# Substitutions in a minibinder against an Hpt domain-containing protein

The target is an Hpt domain-containing protein.

Target sequence: MNTPTLSAFTMTELLDTSTLAAMRETLGEEMCRELIERFLERLNARHRRMSQSLARKDRCDLAEAAHAMKGAASTMGCIGLAGIATVLERQAHSASLETLYSHIEELTLLSEQTQRMLVQQGYICSLHA

Starting binder sequence: SVPERMARRMARAMDRFAPEASPEDRRAVDRIRALLDDPDASIEEIAREAGRFKSPRFHFIRPIVVVEL

Structure prediction before any mutation:
């Protein structure tokens, strides 16, 4: 398996497995999969929104999108994504545009790795960015 | 009003949880059910009610709300 030149993320860096297991056990596999798929649809839209906000230098909209992503990612047990969303929200008004672009690049990598791990752990079938 | 898919998922979750709920948690279930039937209720109102439960057993309903926000 060829990984990106950046270091590979472990499962525990990306996912809160206790949260995901509890959701699957309590709600059933079908509903759990539907919720994760819906979350990923909205994740992709928010990622695009953040990129567009930053290109417009709209720090307020960037912070709002990051805040929403943090809440959703935390709830779904996607802790890597929740972490970068927290950084983006916290730094949206104070960091340089160059730093914020670097955070968006990290978000892209974490999103891809999180989706791959969700497939590997059997929560979804497959999604391509 | 709330999306039909959310209302159906929430109703199924409430039905699954309600038989084991304490009397206090059962009243909270009834409040959520009432909001789901209210044509004026918003997703945000249901999110606030879902966030007021202290029992860990209600944590599973937050994903149902969150993916629609």
């Amino acid at each position: 398996m060829n990984t990106p030149t950046l270091s590979a993320f472990t499962m525990t860096e990306l996912l809160d497995t206790s949260t995901l297991a509890a959701m699957r056990e309590t709600l059933g596999e079908e509903m759990c999969r539907e919720l994760i798929e819906r979350f990923l649809e909205r994740l992709n839209a928010r990622h695009r929104r953040m990129s567009q906000s930053l290109a417009r230098k709209d720090r307020c909209d960037l912070a709002e999108a990051a805040h929403a992503m943090k809440g959703a990612a935390s709830t779904m047990g996607c802790i890597g994504l929740a972490g970068i969303a927290t950084v983006l929200e916290r730094q949206a008004h104070s960091a340089s545009l160059e730093t914020l672009y670097s955070h968006i690049e990290e978000l892209t990598l974490l999103s891809e790795q999180t989706q791959r791990m969700l497939v590997q752990q059997g929560y979804i079938c497959s999604l391509h960015a | 009003s709330v999306p039909e898919r959310m209302a159906r998922r929430m109703a199924r979750a409430m039905d699954r949880f309600a038989p084991e709920a304490s009397p206090e948690d059962r009243r909270a279930v009834d409040r959520i059910r009432a909001l789901l039937d209210d044509p004026d209720a918003s997703i945000e109102e249901i999110a606030r009610e879902a966030g007021r439960f202290k029992s860990p057993r209600f944590h599973f309903i937050r994903p149902i709300v969150v993916v629609e926000l």

All structures and outcomes described here are computed predictions, and none has been measured.

## Helix 4, the C-terminus and the start of helix 1

Round 1 combines R5W and P63V. Binder R5, in helix 1, lies near the like charge of target R38, while P63, in helix 4, rests against target M23, T75 and M76. Predicted affinity is severely compromised. No reliable pose emerges, so the contacts cannot explain the loss or assign it to either substitution.

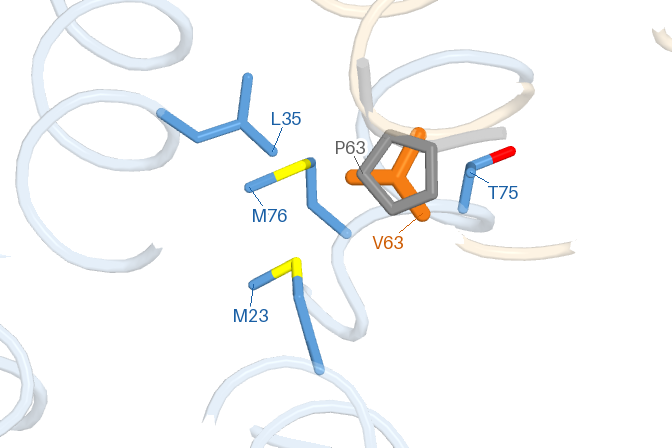
P63V beside target M23, L35, T75 and M76, with the old side chain gray, the new one orange and target residues blue. Throughout, dashed lines are the polar contacts of just the one model drawn; a bond that most other predictions lack is treated as absent in the text.

Round 2 makes L69Y at the binder's C-terminus, whose backbone hydrogen-bonds to target R42. After this substitution, the binder is expected to bind much more loosely. Y69 keeps that bond and adds one to target R46, but contacts elsewhere with target L27, L35 and M76 disappear. The larger ring may disturb the seating of both helices.

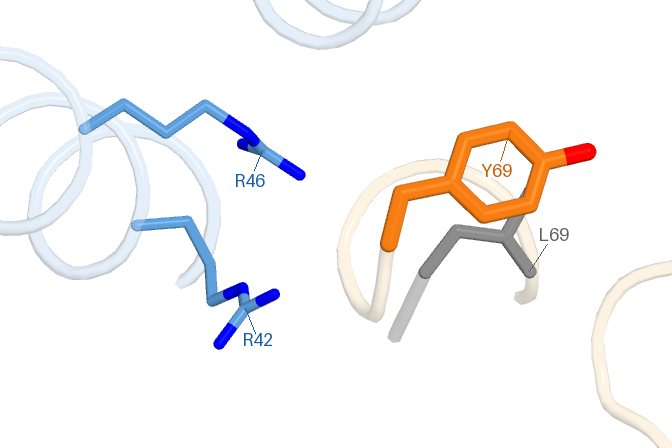
L69Y with target R42 and R46.

Round 3 tests I64L in helix 4, where isoleucine touches target L27 and M31. Introduced into the working design, still the starting sequence, it produces a large predicted loss in binding. The binder can no longer be placed with confidence. Since the two residues are isomers, side-chain shape probably matters here.

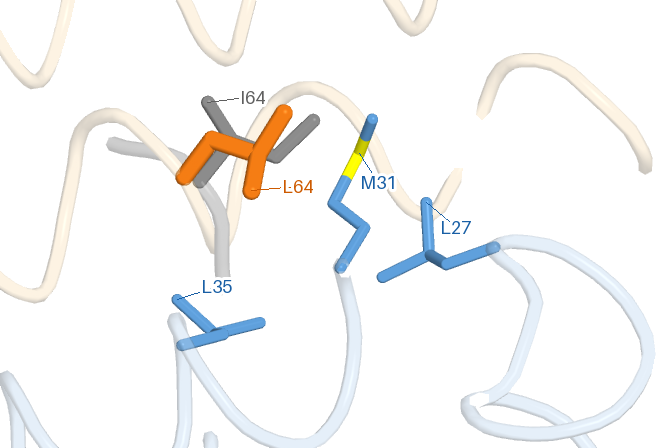
I64L among target L27, M31 and L35.

## The surface around target T26 and L27

Round 4 makes F17L in helix 1, where phenylalanine has no consistent target contact. Predicted binding comes out stronger than for the working design, and F17L is carried forward. L17 meets target T26, and binder R16 gains a hydrogen bond to the backbone of target E25, although V67 loses target M76. The smaller leucine may let this end of the helix settle closer.

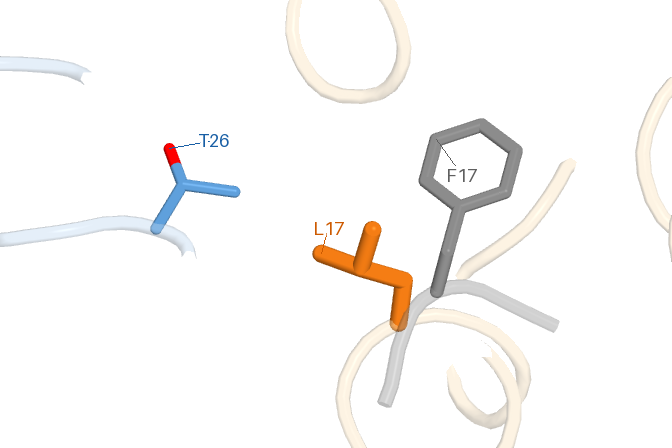
F17L next to target T26.

Round 5 reverses a charge in helix 4 with R57D, at a residue that only grazes target T26. Modelled affinity is compromised. D57 makes the same marginal contact, so the contacts offer no explanation. Longer-range repulsion from acidic target residues such as E25 is one possibility.

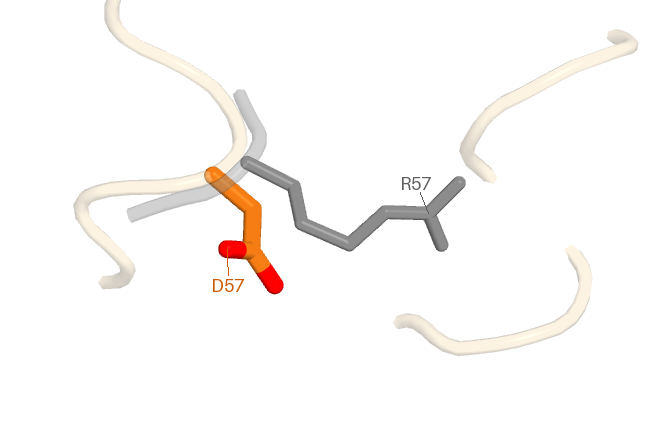
R57D, with no target residue close enough to be drawn.

Round 6 pairs R16S with F60L. R16 hydrogen-bonds to the backbone of target E25 and T26 and lies against T26 and L27; F60, in helix 4, covers target T19, A22, M23 and T26. The binder is predicted to bind about as before, and the pair is not adopted. S16 merely brushes T26, while L60 keeps all its partners except T19. The lost contacts may be dispensable here, or the substitutions may offset each other.

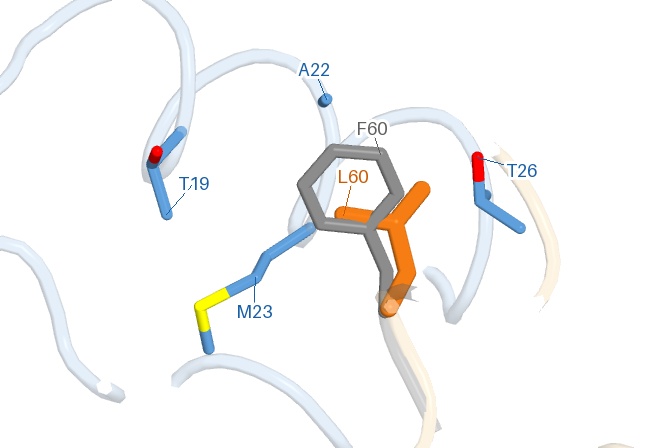
F60L against target T19, A22, M23 and T26.

Round 7 combines A7R, at a helix 1 position without lasting target contact, and I64M, where isoleucine now touches target L27, M31 and L35. Together they produce a large computed loss in binding. R7 finds no steady partner and M64 gives up M31. Binder R9 also loses its salt bridge to target E34, and R16 its bond to target T26, suggesting that helix 1 is disturbed.

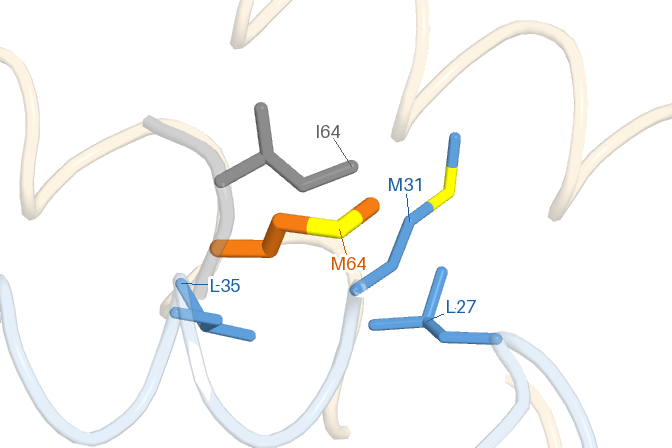
I64M with target L27, M31 and L35.

Round 8 introduces R16N and L17Q. R16 engages target E25 through L27, and L17 leans on target T26. Predicted binding comes out far weaker than for the working design. N16 makes no stable contact and Q17 scarcely reaches T26. Because losing R16 is tolerated in round 6, the polar replacement of L17 may matter more, though it is not tested alone.

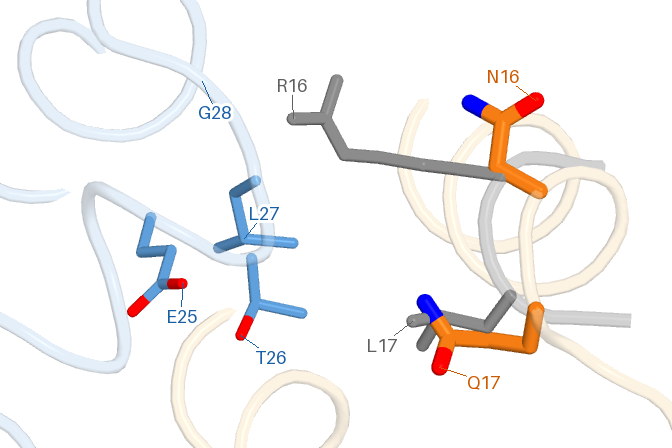
R16N and L17Q near target E25, T26, L27 and G28.

Round 9 makes A13R and F60M. A13, in helix 1, lightly touches target L27, and F60 spans target T19, A22, M23 and T26. Computed affinity is compromised. R13 reaches target L27 and M31 and bonds to the L27 backbone, but binder R16 loses its hydrogen bonds to the target backbone, and M60 loses T19. The new arginine may compete with R16 for the same stretch of target.

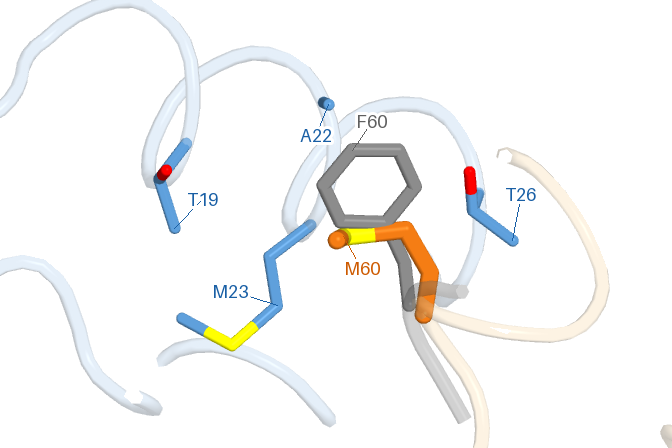
F60M against target T19, A22, M23 and T26.

## Helix 1 against target M31, E34 and L35

Round 10 combines R9L and P63A. R9 lies across target M31 and L35 and forms a salt bridge with E34; P63 contacts target M23, T75 and M76. After these substitutions the binder is predicted to bind tighter, and both enter the working design. L9 retains M31 and L35, while A63 only skims target L35 and T75. Binder R12 now pairs with target E30 and E34, and R5 with target E41. Leucine plausibly suits the hydrophobic patch and frees E34 for R12, but the two substitutions cannot be credited separately.

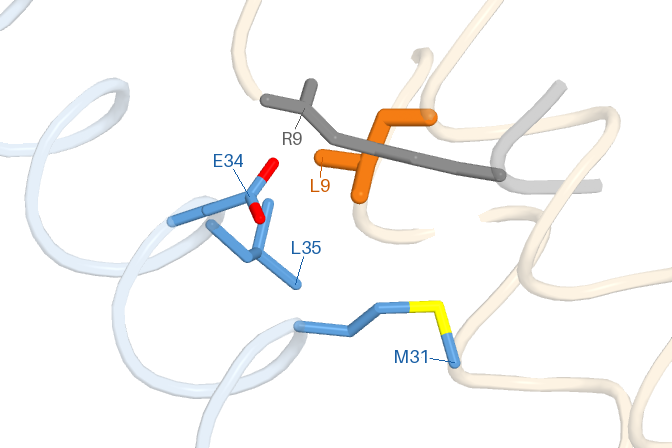
R9L beside target M31, E34 and L35.

Round 11 tests L9V and A13V. L9 sits on target M31 and L35, and A13 is in faint contact with target L27 and M31. The pair produces a large modelled loss in binding. V9 trades L35 for E34 and V13 presses on L27, while binder R12 loses its bridge to target E34. Valine may be too short at position 9 or too bulky at 13, and its branching is generally unfavorable in helices.

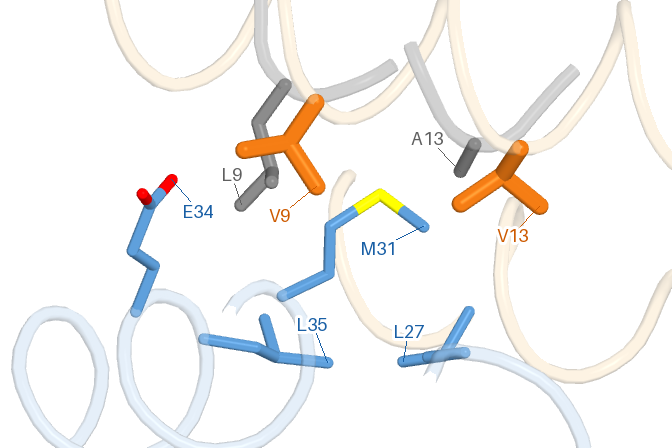
L9V and A13V with target L27, M31, E34 and L35.

Round 12 makes L9E and R16Q. L9 contacts target M31 and L35, while R16 bonds to the backbone of target T26 and L27 and touches L27 and M31. Binding is computed to be far weaker than for the working design. The pose shifts, E9 keeps only M31, and Q16 has no steady partner. A carboxylate is probably ill suited to a hydrophobic patch beside target E34, though R16Q may contribute.

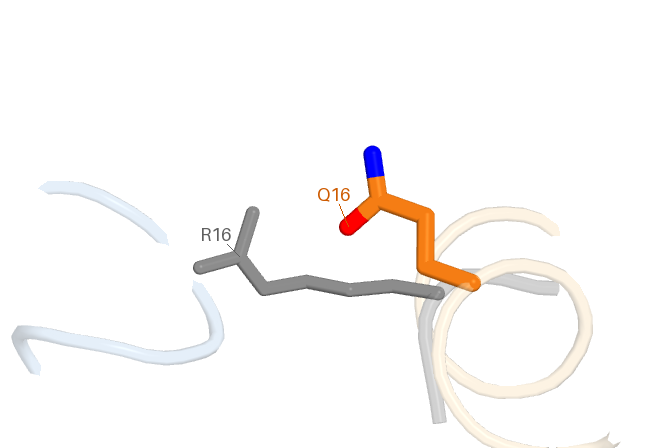
R16Q with the old binder laid onto the new pose and no target residue near enough to be drawn.

Round 13 pairs R12F with R62Q. R12 forms salt bridges with target E30 and E34 and touches M31; R62, in helix 4, grazes target T75. Predicted affinity is compromised. F12 lies against target L27 and M31, and Q62 against T75. The added packing apparently fails to repay the lost salt bridges, even though binder R8 takes over E34.

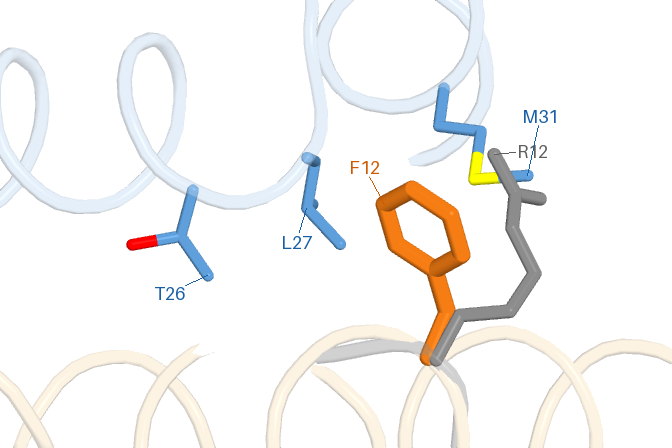
R12F near target T26, L27 and M31, with the old binder laid onto the new pose.

## Both helices, from target L27 to R46 and T75

Round 14 combines D30A, at a helix 2 position without regular target contact, and I64M, where isoleucine now touches only target L35. The binder is expected to bind tighter, and both substitutions are kept. A30 remains without a partner, M64 spans target L27 and L35, and binder H59 gains hydrogen bonds to target T75. Flexible methionine may fit this version of the interface better. However, I64M also accompanies the loss in round 7, so its partner substitution or the intervening R9L and P63A probably matter.

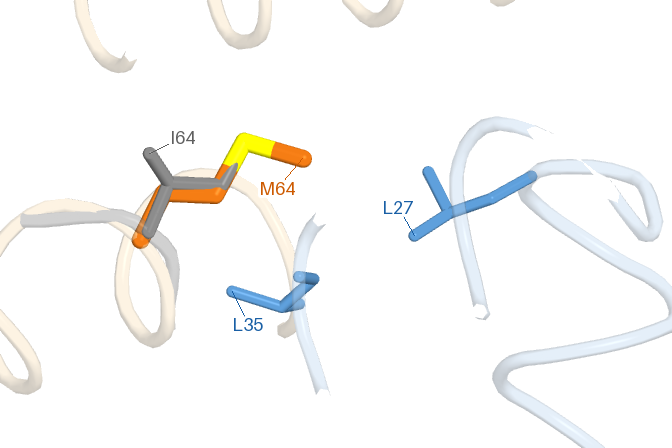
I64M with target L27 and L35.

Round 15 makes H59N and L69E. H59, in helix 4, rests on target T75 and bonds to its side chain and backbone; L69 brushes target R42 and R46. The pair produces no net change in predicted binding and is not retained. N59 loses T75, E69 hardly reaches R46, and binder E68 loses its bridge to target R42. General attraction between E69 and the target's arginines might offset these losses.

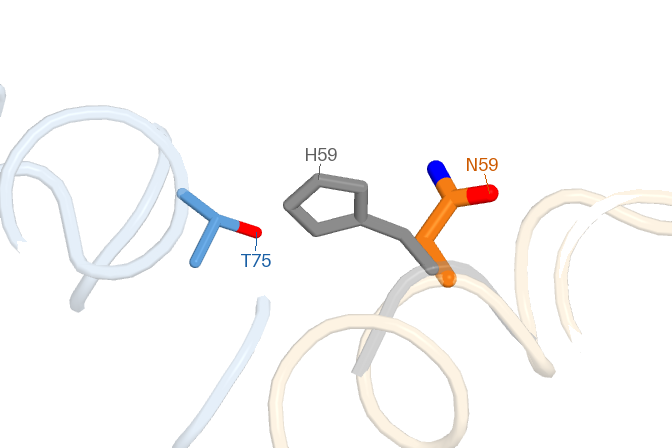
H59N beside target T75.

Round 16 introduces F60H and V67Y in helix 4. F60 covers target T19, A22, M23, T26 and L27. V67 nestles among target R38, F39, R42 and M76, with its backbone bonded to target R46. Modelled binding comes out far weaker than for the working design, and no dependable pose is found. Tyrosine may overfill the valine site, or histidine may be too polar for its patch.

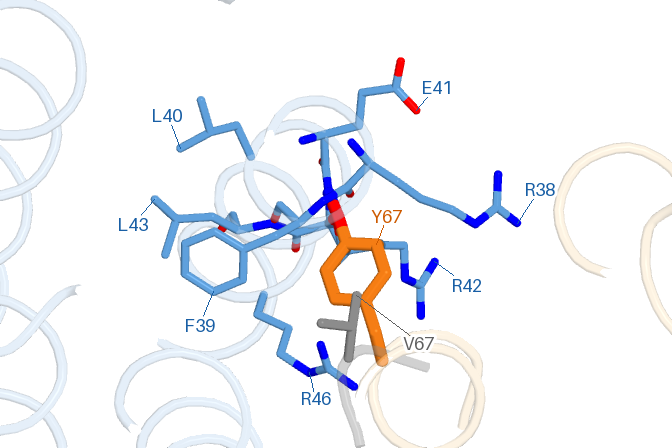
V67Y among target residues including R38, F39, R42 and R46.

Round 17 tests A13E, where alanine makes glancing contact with target L27 and M31. Predicted affinity is severely compromised. E13 lies against L27, binder R12 loses its bridges to target E30 and E34, and L9 leaves target L35. A negative charge beside hydrophobic and acidic target residues probably unsettles helix 1.

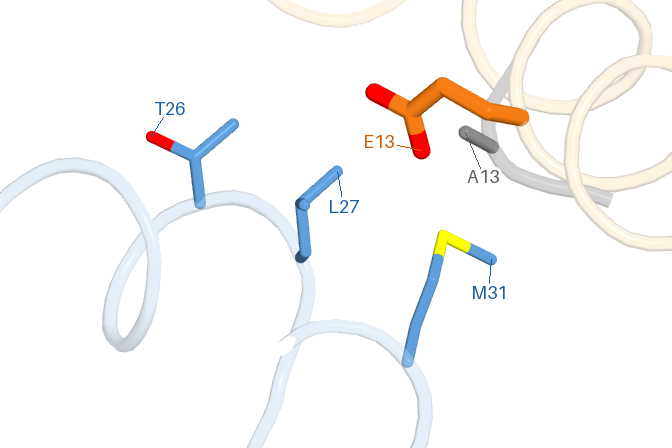
A13E near target T26, L27 and M31.

Round 18 makes E68L at the end of helix 4, where glutamate touches target R38 and forms salt bridges with R38 and R42. The binder is then predicted to bind much more loosely. L68 reaches target L35 and bonds to R42 through its backbone, but the salt bridges are gone. Charge pairing appears to be worth more here than hydrophobic contact.

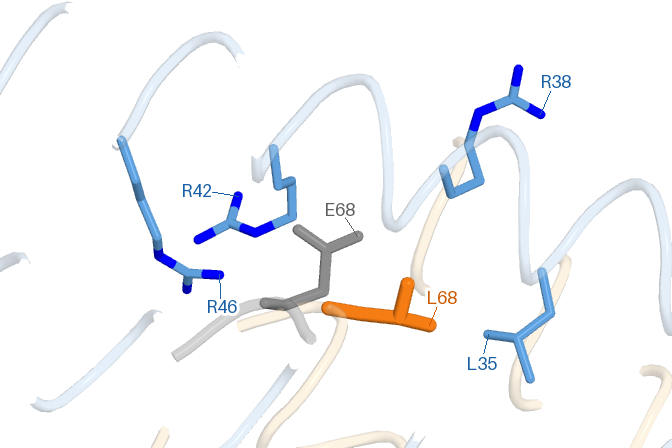
E68L with target L35, R38, R42 and R46.

Round 19 combines L9R and R52S. L9 contacts target M31, E34 and L35, whereas R52, in helix 3, has no consistent target partner. The substitutions produce a computed loss in binding. S52 stays out of contact, and R9 lies against the like-charged target R38. Repulsion and lost hydrophobic packing are plausible causes, although R52S is not excluded.

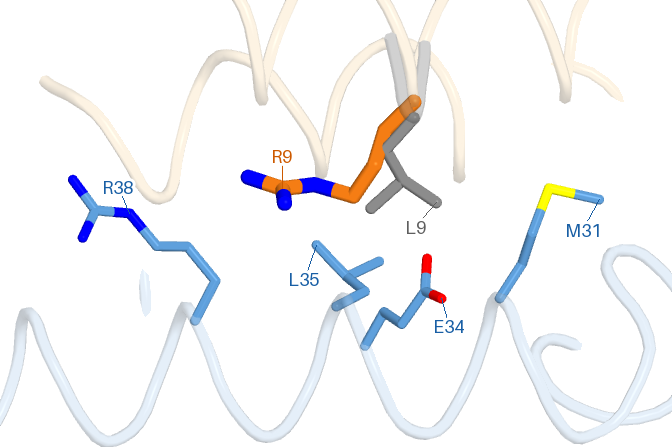
L9R with target M31, E34, L35 and R38.

## The whole interface

The best design is that of round 14, carrying R9L, F17L, D30A, P63A and I64M. It is predicted to bind far better than the starting sequence, and its interface is modelled with confidence.

Final binder sequence: SVPERMARLMARAMDRLAPEASPEDRRAVARIRALLDDPDASIEEIAREAGRFKSPRFHFIRAMVVVEL

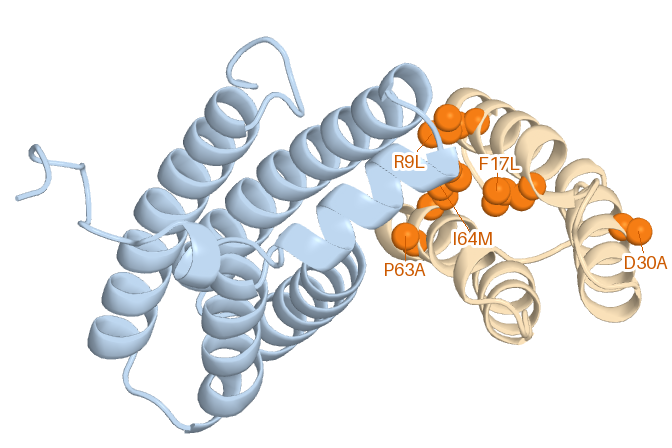
The final complex, with the target pale blue, the binder pale orange and side chains that differ from the start as orange spheres.

The predictions favor a binder that lays hydrophobic side chains from helices 1 and 4 over target M23, L27, M31, L35 and F39. On helix 1, this means leucine at positions 9 and 17 and a small alanine at 13. On helix 4, it means a sizeable nonpolar residue at 60, alanine at 63, a well-fitted one such as methionine at 64, and compact valines at 66 and 67. Most of these preferences rest on paired substitutions, and position 66 is untested.

Around this core, the predictions favor complementary charges: binder R12 opposite target E30 and E34, and binder E68 opposite target R38 and R42. Binder R16 and H59 add hydrogen bonds to target T26 and T75, although each appears replaceable in one pairing.

The predictions disfavor charge or valine at binder position 9, larger residues at 13, aspartate at 57, leucine at 64, tyrosine at 69 and possibly 67, and exchanging the salt bridges at 12 or 68 for hydrophobic contact.